# Mutating a minibinder against a Dyadobacter rhodanese domain-containing protein

Target sequence: MENKLFGYMFLCSIALLTTGFTDHTILGNWACQQDNNTGKADSISVKNLKSLLSTGSDLQIIDVRLKKDLDKTQVIPTARWQDPGLVDQWAKSLDKSKPVVVYCVHGHQVSRQVVDRLRQSGFSAQRLEGGIQAWKDQKGAITILKE

Starting minibinder: QEQYEYYDDDNGYYYARYYDNDGYYYQLYYFGDYFTYYDDDNYYYRDLNGYFQRYEYDKDEEYRLSIEEVEEMFEKLKELFPEVDIEEIKKKLL

Predicted starting complex, target first:
């Protein structure tokens, strides 16, 4: 119907119990989807983000600081600013196959709300622990926001 | 130049923003179960459980709004955004 692919196996653990039935639909429903969607914390440390950036990883880094807090002369390299109140709009331009890292000033409620909405929409999204403040405190690279 | 964007389709989309004469910023967005309002002091949103939260920037604290506070928020929004059908948004979310 609507879906281009039923993913890679929905059912993970009970295939053995259903050997009496050749119902491959049930086989695919749980196991693969559970494995694919578990294990990612909703936050990432400054150390790990530094590592990902230094290896040239294909990340989508989004600065969601509110306009009053946005310092355009100090952003994390490659970051684009996006309005934290408009997640549904700008998420349409993101690539779901690429991880998203979101940050605000301290990594608190604004970035958490944004990540929650992105993850509900199917993105692999994490918030930067401690926000750009922790990034700067740990001597993370800073650049000027590009248009 | 700041522009108000109103997008009214069968999905019930509302978006409004402006600066007042002092440069103080206001923004409202609504679509489906997603609601945000913020100004230069506070960020309001509806969380995944349907509760309204107010995040106060200066205190770095979040407060879940009581039903009375939600009513007060919507009354304030009617004053701030007279062109938006705030009563419709309120009915759909509450």
């Amino acid at each position: 119907m609507e879906n281009k692919l039923f993913g890679y196996m929905f059912l993970c653990s009970i295939a053995l119990l259903t050997t009496g039935f050749t119902d491959h639909t049930i086989l695919g429903n749980w196991a693969c989807q559970q494995d694919n969607n578990t294990g990612k914390a909703d936050s990432i440390s400054v150390k790990n983000l530094k590592s990902l950036l230094s290896t040239g990883s294909d990340l989508q880094i989004i600065d969601v600081r509110l306009k009053k807090d946005l310092d355009k002369t100090q952003v994390i390299p490659t970051a684009r600013w996006q309005d934290p109140g408009l997640v549904d709009q700008w998420a349409k331009s993101l690539d779901k196959s690429k991880p998203v890292v979101v940050y605000c000033v301290h990594g608190h409620q604004v970035s958490r709300q944004v990540v929650d909405r992105l993850r509900q929409s199917g993105f692999s999204a994490q918030r930067l622990e401690g926000g750009i403040q922790a990034w700067k405190d740990q001597k993370g690279a800073i650049t000027i926001l590009k248009e | 130049q700041e522009q108000y964007e109103y997008y009214d389709d069968d999905n019930g989309y509302y978006y409004a923003r402006y600066y007042d004469n002092d440069g103080y910023y206001y923004q409202l967005y609504y679509f489906g179960d997603y609601f945000t309002y913020y100004d230069d002091d506070n960020y309001y949103y509806r969380d995944l459980n349907g509760y309204f939260q107010r995040y106060e920037y200066d205190k770095d604290e979040e407060y879940r709004l009581s039903i009375e506070e939600v009513e007060e928020m919507f009354e304030k929004l009617k004053e701030l955004f007279p062109e938006v059908d705030i009563e419709e948004i309120k009915k759909k979310l509450l």

All structures and outcomes here are computed predictions, not measurements.

## D40S

Q: In the starting binder, our first reference, loop residue D40 grazes target K68. Does D40S send predicted binding up, down or flat?

A: Sharply down, with no reliable pose. So slight a contact hardly explains this, though the lost negative charge near the lysine may matter. The reference stays.

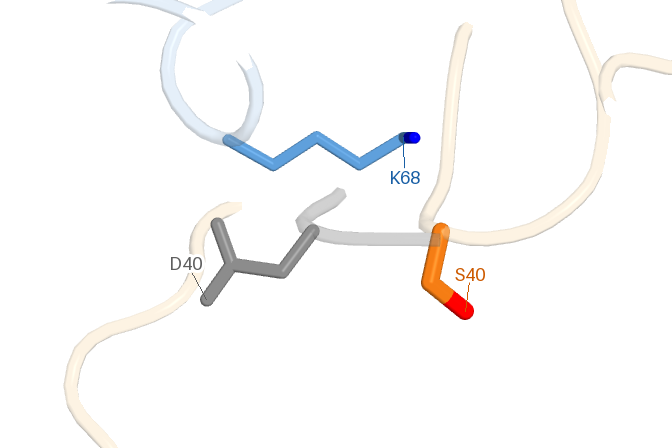
D40S beside target K68, with the old side chain gray, the new one orange and target residues blue. The close-ups each come from a single predicted structure, whose polar contacts are dashed; the text counts only contacts that most of the models share.

## T36Y/I89V

Q: Binder T36, on strand 3, packs against target G85 and hydrogen-bonds to its backbone. Binder I89, on helix 2, makes no stable contact. What happens to predicted binding with T36Y/I89V?

A: It gets much weaker, and the mutant cannot be placed confidently. Tyrosine may be too large so near the target backbone, but neither mutation is tested alone.

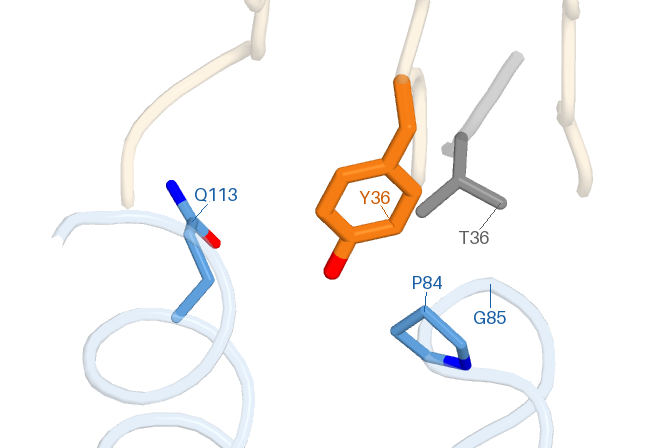
T36Y with target P84, G85 and Q113.

## Y43L/Y55H

Q: Binder Y43, on strand 4, hydrogen-bonds to the target's P84 backbone and to Q113, which it also lies against. Binder Y55, on strand 5, rests on target Q109 and V110. Is Y43L/Y55H predicted to be affinity-enhancing, affinity-reducing or neutral?

A: Strongly affinity-reducing, with no dependable pose. Leucine cannot make the tyrosine's hydrogen bonds, a plausible cause, though histidine may contribute.

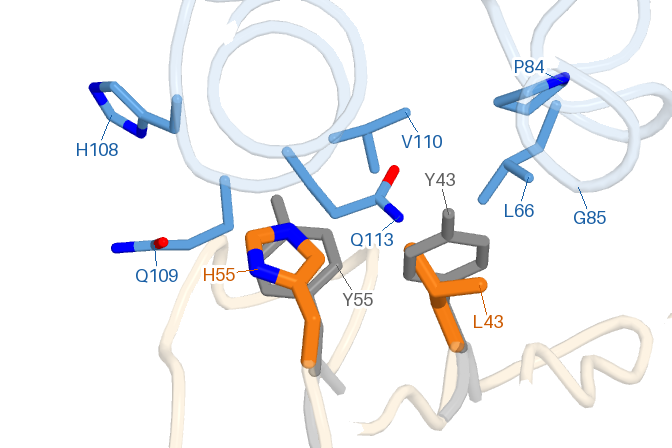
Y43L/Y55H overlaid on the reference pose, near target P84, Q109, V110 and Q113.

## Y34E/Y38N

Q: On strand 3, binder Y34 hydrogen-bonds to the backbone of target P84 and V87 and packs against G85, V87, D88 and R117. Binder Y38 covers target L66 and D83, hydrogen-bonding to the latter. Up, down or flat for predicted binding with Y34E/Y38N?

A: Far down, and no convincing pose emerges. Losing both rings probably removes too much packing surface, and glutamate may repel target D88.

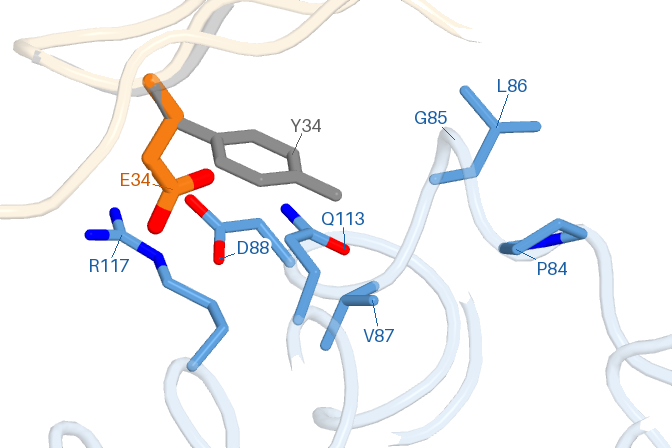
Y34E overlaid on the reference pose, near target P84 through D88 and R117.

## F31A

Q: Binder F31, on strand 2, only brushes target D88. What happens to predicted binding with F31A?

A: It is roughly unchanged, so the reference stays. Alanine makes no stable contact. Binder Y45 gains a hydrogen bond and E62 a salt bridge to target R112, while binder Y29 loses its hydrogen bond to target Q89. The ring appears dispensable.

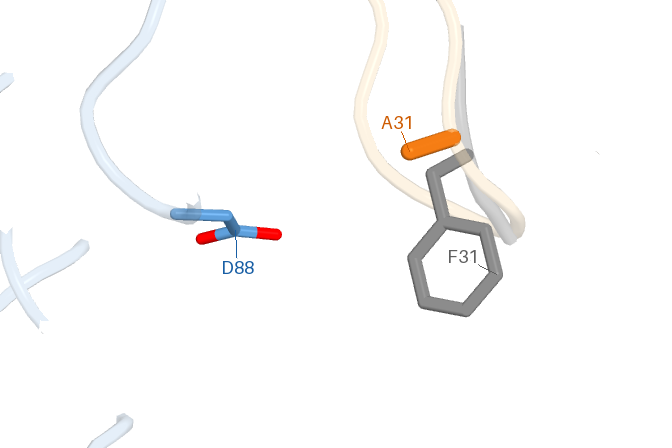
F31A beside target D88.

## Q27R/T36L/E62Y

Q: Binder Q27, on strand 2, hydrogen-bonds to target D83, T36 to the target's G85 backbone, and loop residue E62 leans on target Q109. How would you classify the predicted effect of Q27R/T36L/E62Y on affinity?

A: Strongly affinity-reducing, without a credible pose. Arginine could pair with target D83 but might repel nearby K67. Leucine, like tyrosine earlier, replaces the small, hydrogen-bonding T36. No single cause is isolated.

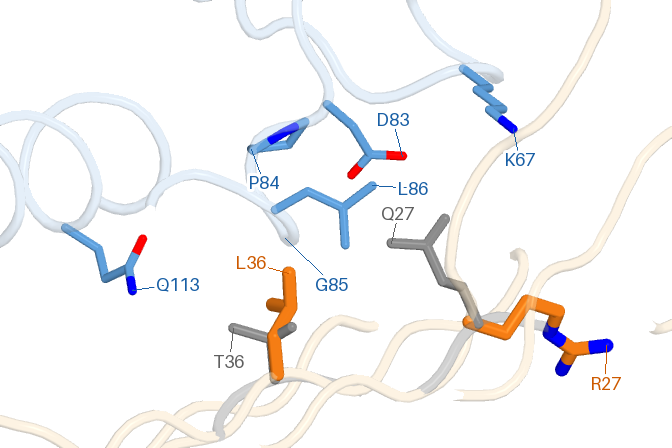
Q27R/T36L overlaid on the reference pose, near target K67, D83 and G85.

## Y15D/E62D

Q: Binder Y15, on strand 1, packs against target L86, and binder E62 against target Q109. Does Y15D/E62D move predicted binding up, down or neither?

A: Steeply down, leaving the pose uncertain. A charged aspartate is probably a poor partner for leucine, although shortening E62 could also count.

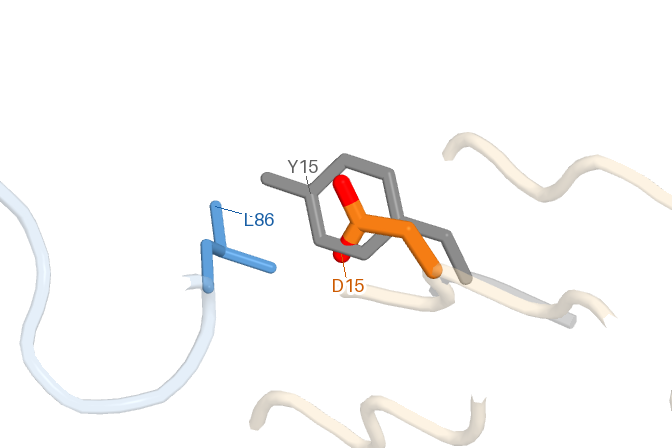
Y15D overlaid on the reference pose, beside target L86.

## Q53Y/Y55I/E62P

Q: Binder Q53, on strand 5, has no lasting contact. Binder Y55 touches target Q109 and V110, and E62 touches Q109. What happens to predicted binding with Q53Y/Y55I/E62P?

A: It improves, and this mutant becomes the reference. Y53 still has no steady partner, while I55 and P62 keep the old contacts. The pose shifts: binder Y38 now packs against target G85 and Y43 against target P84, while hydrogen bonds to target K67 and H108 disappear. Isoleucine may suit the neighboring valine and proline may stiffen the loop, but the credit cannot be divided.

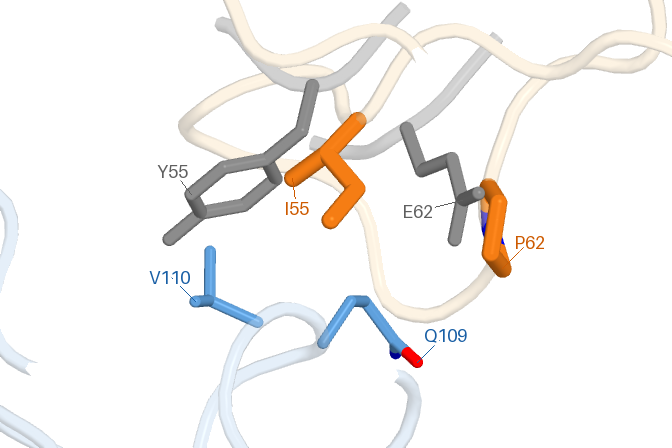
Y55I/E62P with target Q109 and V110.

## Y13E/F31Q

Q: In the new reference, binder loop residue Y13 hydrogen-bonds to target Q89, and F31 has no stable contact. Is Y13E/F31Q predicted to enhance affinity, reduce it or be neutral?

A: It enhances predicted affinity, and both mutations carry forward. E13 keeps the bond, and Q31 grazes target K92. As the pose shifts, binder Y34 gains a hydrogen bond to the target's G85 backbone, and the binder's E61 backbone gains one to target Q109. Polar side chains may suit this polar edge, though neither mutation is isolated.

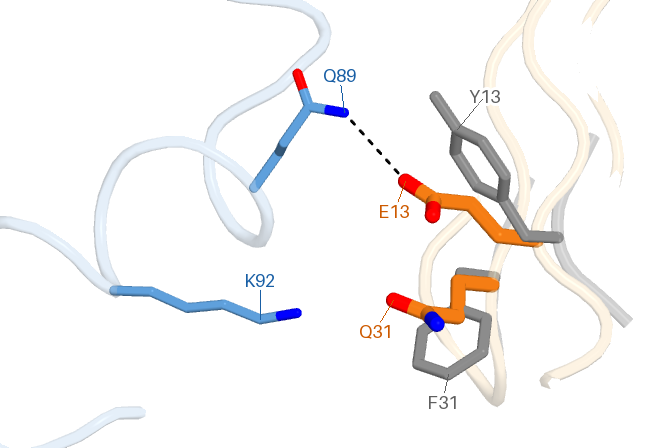
Y13E/F31Q with target Q89 and K92.

## L48M

Q: Binder loop residue L48 rests on target Q120. Up, down or flat for predicted binding with L48M?

A: Up, making this mutant the reference. Methionine keeps that contact, and binder Y43 gains packing against target V110, while the backbone of binder D60 and E61 loses hydrogen bonds to target R112 and Q109. A flexible, unbranched side chain may fit better, though the contacts offer no clear explanation.

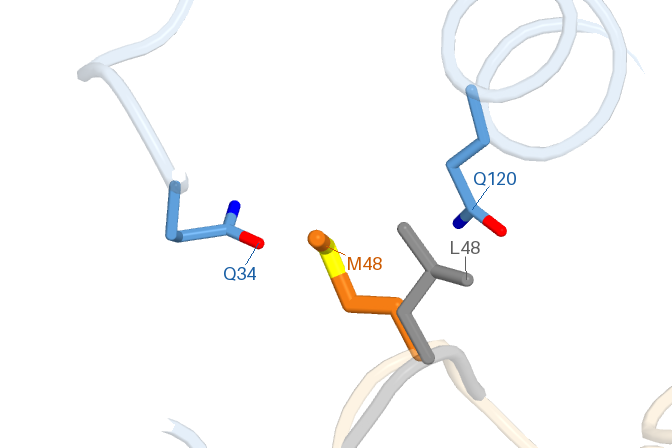
L48M with target Q34 and Q120, the old binder overlaid on the new pose.

## E13W

Q: Binder E13 hydrogen-bonds to target Q89. What happens to predicted binding with E13W?

A: It gets much weaker, so the reference stays. Tryptophan packs against Q89 without the bond. The pose shifts, binder Y34 loses its hold on target G85, and binder D58 nears the like-charged target D69. Tyrosine and glutamate both made the hydrogen bond, suggesting that it matters more than packing here.

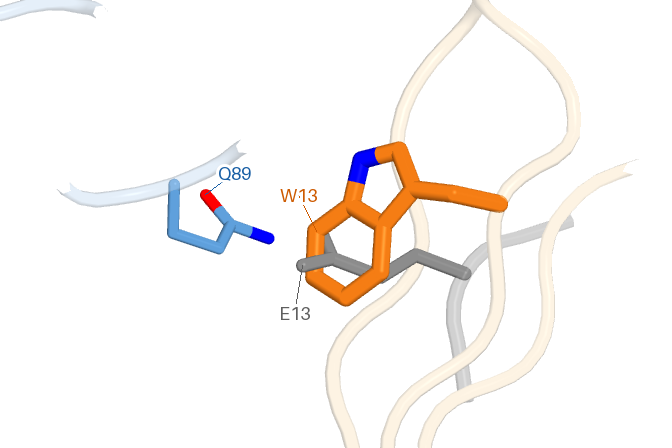
E13W beside target Q89.

## E13W/Y45M/D58Y

Q: Binder E13 bonds to target Q89, binder Y45 on strand 4 lies against target Q113, and binder loop residue D58 has no steady partner. How would you classify the predicted effect of E13W/Y45M/D58Y on affinity?

A: Affinity-reducing, though less so than E13W alone. In a shifted pose, W13 has no stable contact, M45 packs against target Q109 and Q113, and Y58 makes a backbone hydrogen bond with target D69. Removing the charge at 58 may soften the loss, but Y45M could too.

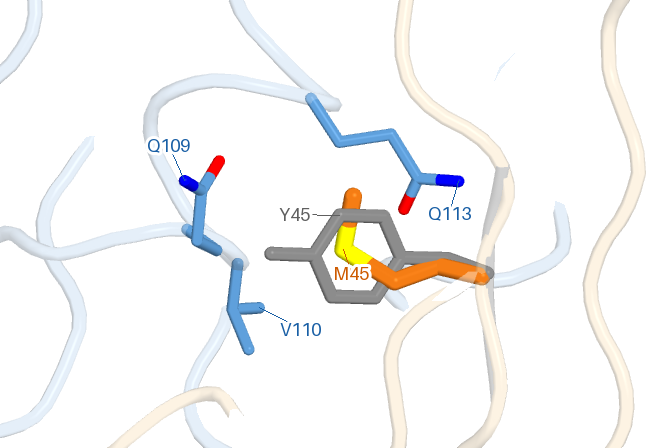
Y45M with target Q109, V110 and Q113, the old binder overlaid on the new pose.

## D40N/M48K/E61R

Q: In the binder's loops, D40 now packs against target K68, M48 rests on target Q120, and E61 skims target Q109. Up, down or flat for predicted binding with D40N/M48K/E61R?

A: Far down. The pose moves, N40 only grazes target K68, K48 only grazes target D116 and Q120, and R61 has no steady contact. All three mutations make the binder more positive, which may suit this lysine- and arginine-bearing surface poorly.

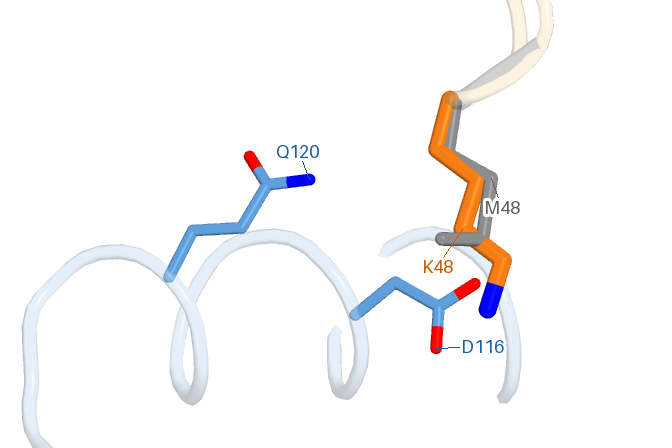
M48K with target D116 and Q120, the old binder overlaid on the new pose.

## E13Q/Y38F/D40N

Q: Binder E13 hydrogen-bonds to target Q89. Binder Y38 packs against target L66, D83 and G85 and bonds to D83, while binder D40 meets target K68. What happens to predicted binding with E13Q/Y38F/D40N?

A: It gets much weaker, with no trustworthy pose. Shapes barely change, so the missing hydroxyl, the lost charges or both are likely responsible.

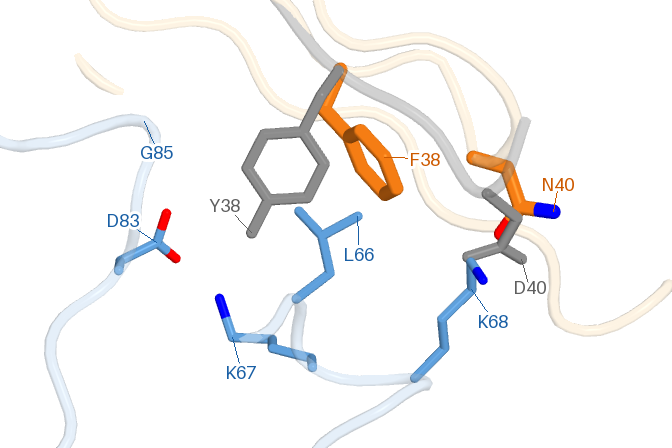
Y38F/D40N overlaid on the reference pose, near target L66, K68, D83 and G85.

## Y34F/Y43F

Q: Binder Y34 hydrogen-bonds to the backbone of target G85 and V87, packing against G85 through D88 and R117. Binder Y43 bonds to the target's P84 backbone and Q113, and packs against both and V110. Is Y34F/Y43F predicted to be affinity-enhancing, affinity-reducing or neutral?

A: Affinity-reducing. The pose shifts and those hydrogen bonds vanish. F34 retains only target V87 and R117, and F43 settles against target L66, P84 and G85. A new salt bridge from binder R17 to target D83 does not compensate. One or both hydroxyls probably hold the rings in place.

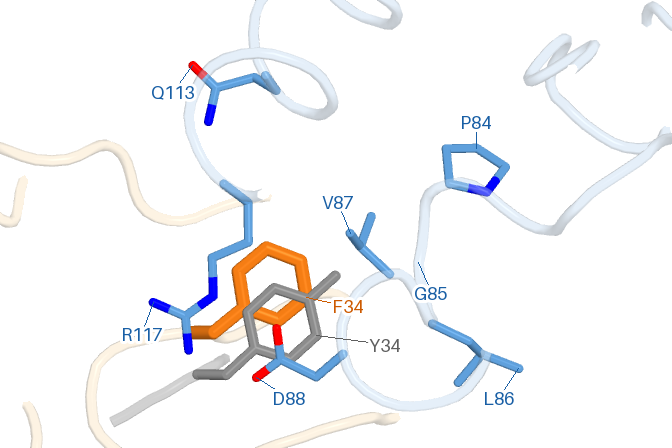
Y34F with target P84 through D88, Q113 and R117.

## What this target wants

The best design carries Y13E/F31Q/L48M/Q53Y/Y55I/E62P. It has a confidently modelled interface and is predicted to bind far better than the start.

Its sequence: QEQYEYYDDDNGEYYARYYDNDGYYYQLYYQGDYFTYYDDDNYYYRDMNGYFYRIEYDKDEPYRLSIEEVEEMFEKLKELFPEVDIEEIKKKLL

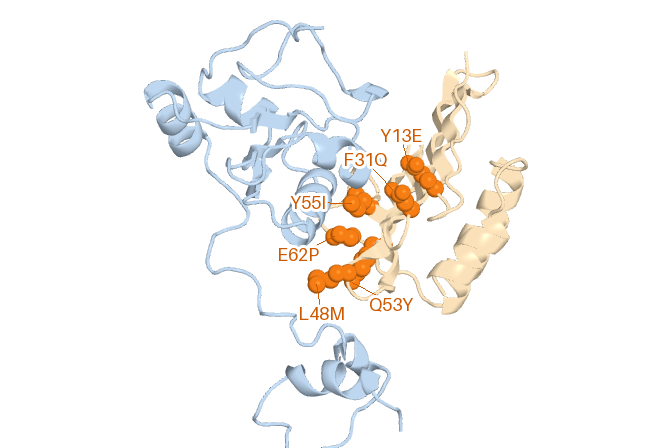
The final complex, target pale blue and binder pale orange, with mutated side chains as orange spheres.

The predictions favor a sheet that covers the target's D83 to L86 loop with both rings and hydrogen bonds. Binder Y34, Y38 and Y43 supply both, small T36 bonds to the target's G85 backbone, and Q27 bonds to target K67 and D83. Binder Y15 and Y29 cover target L86.

Around this core, the favored binder has a hydrogen-bonding residue at 13 for target Q89, aspartate at 40 near target K68, and methionine at 48 against target Q120. Binder I55 and P62 suit the target's Q109/V110 patch, and binder D33 forms a salt bridge with target R117. Position 31 needs no ring.

The predictions disfavor tryptophan at 13 and serine at 40. Mutants that enlarge T36, replace the central tyrosines, put aspartate at 15 or shift several loop charges toward positive also fare poorly, although that evidence comes from combined mutations.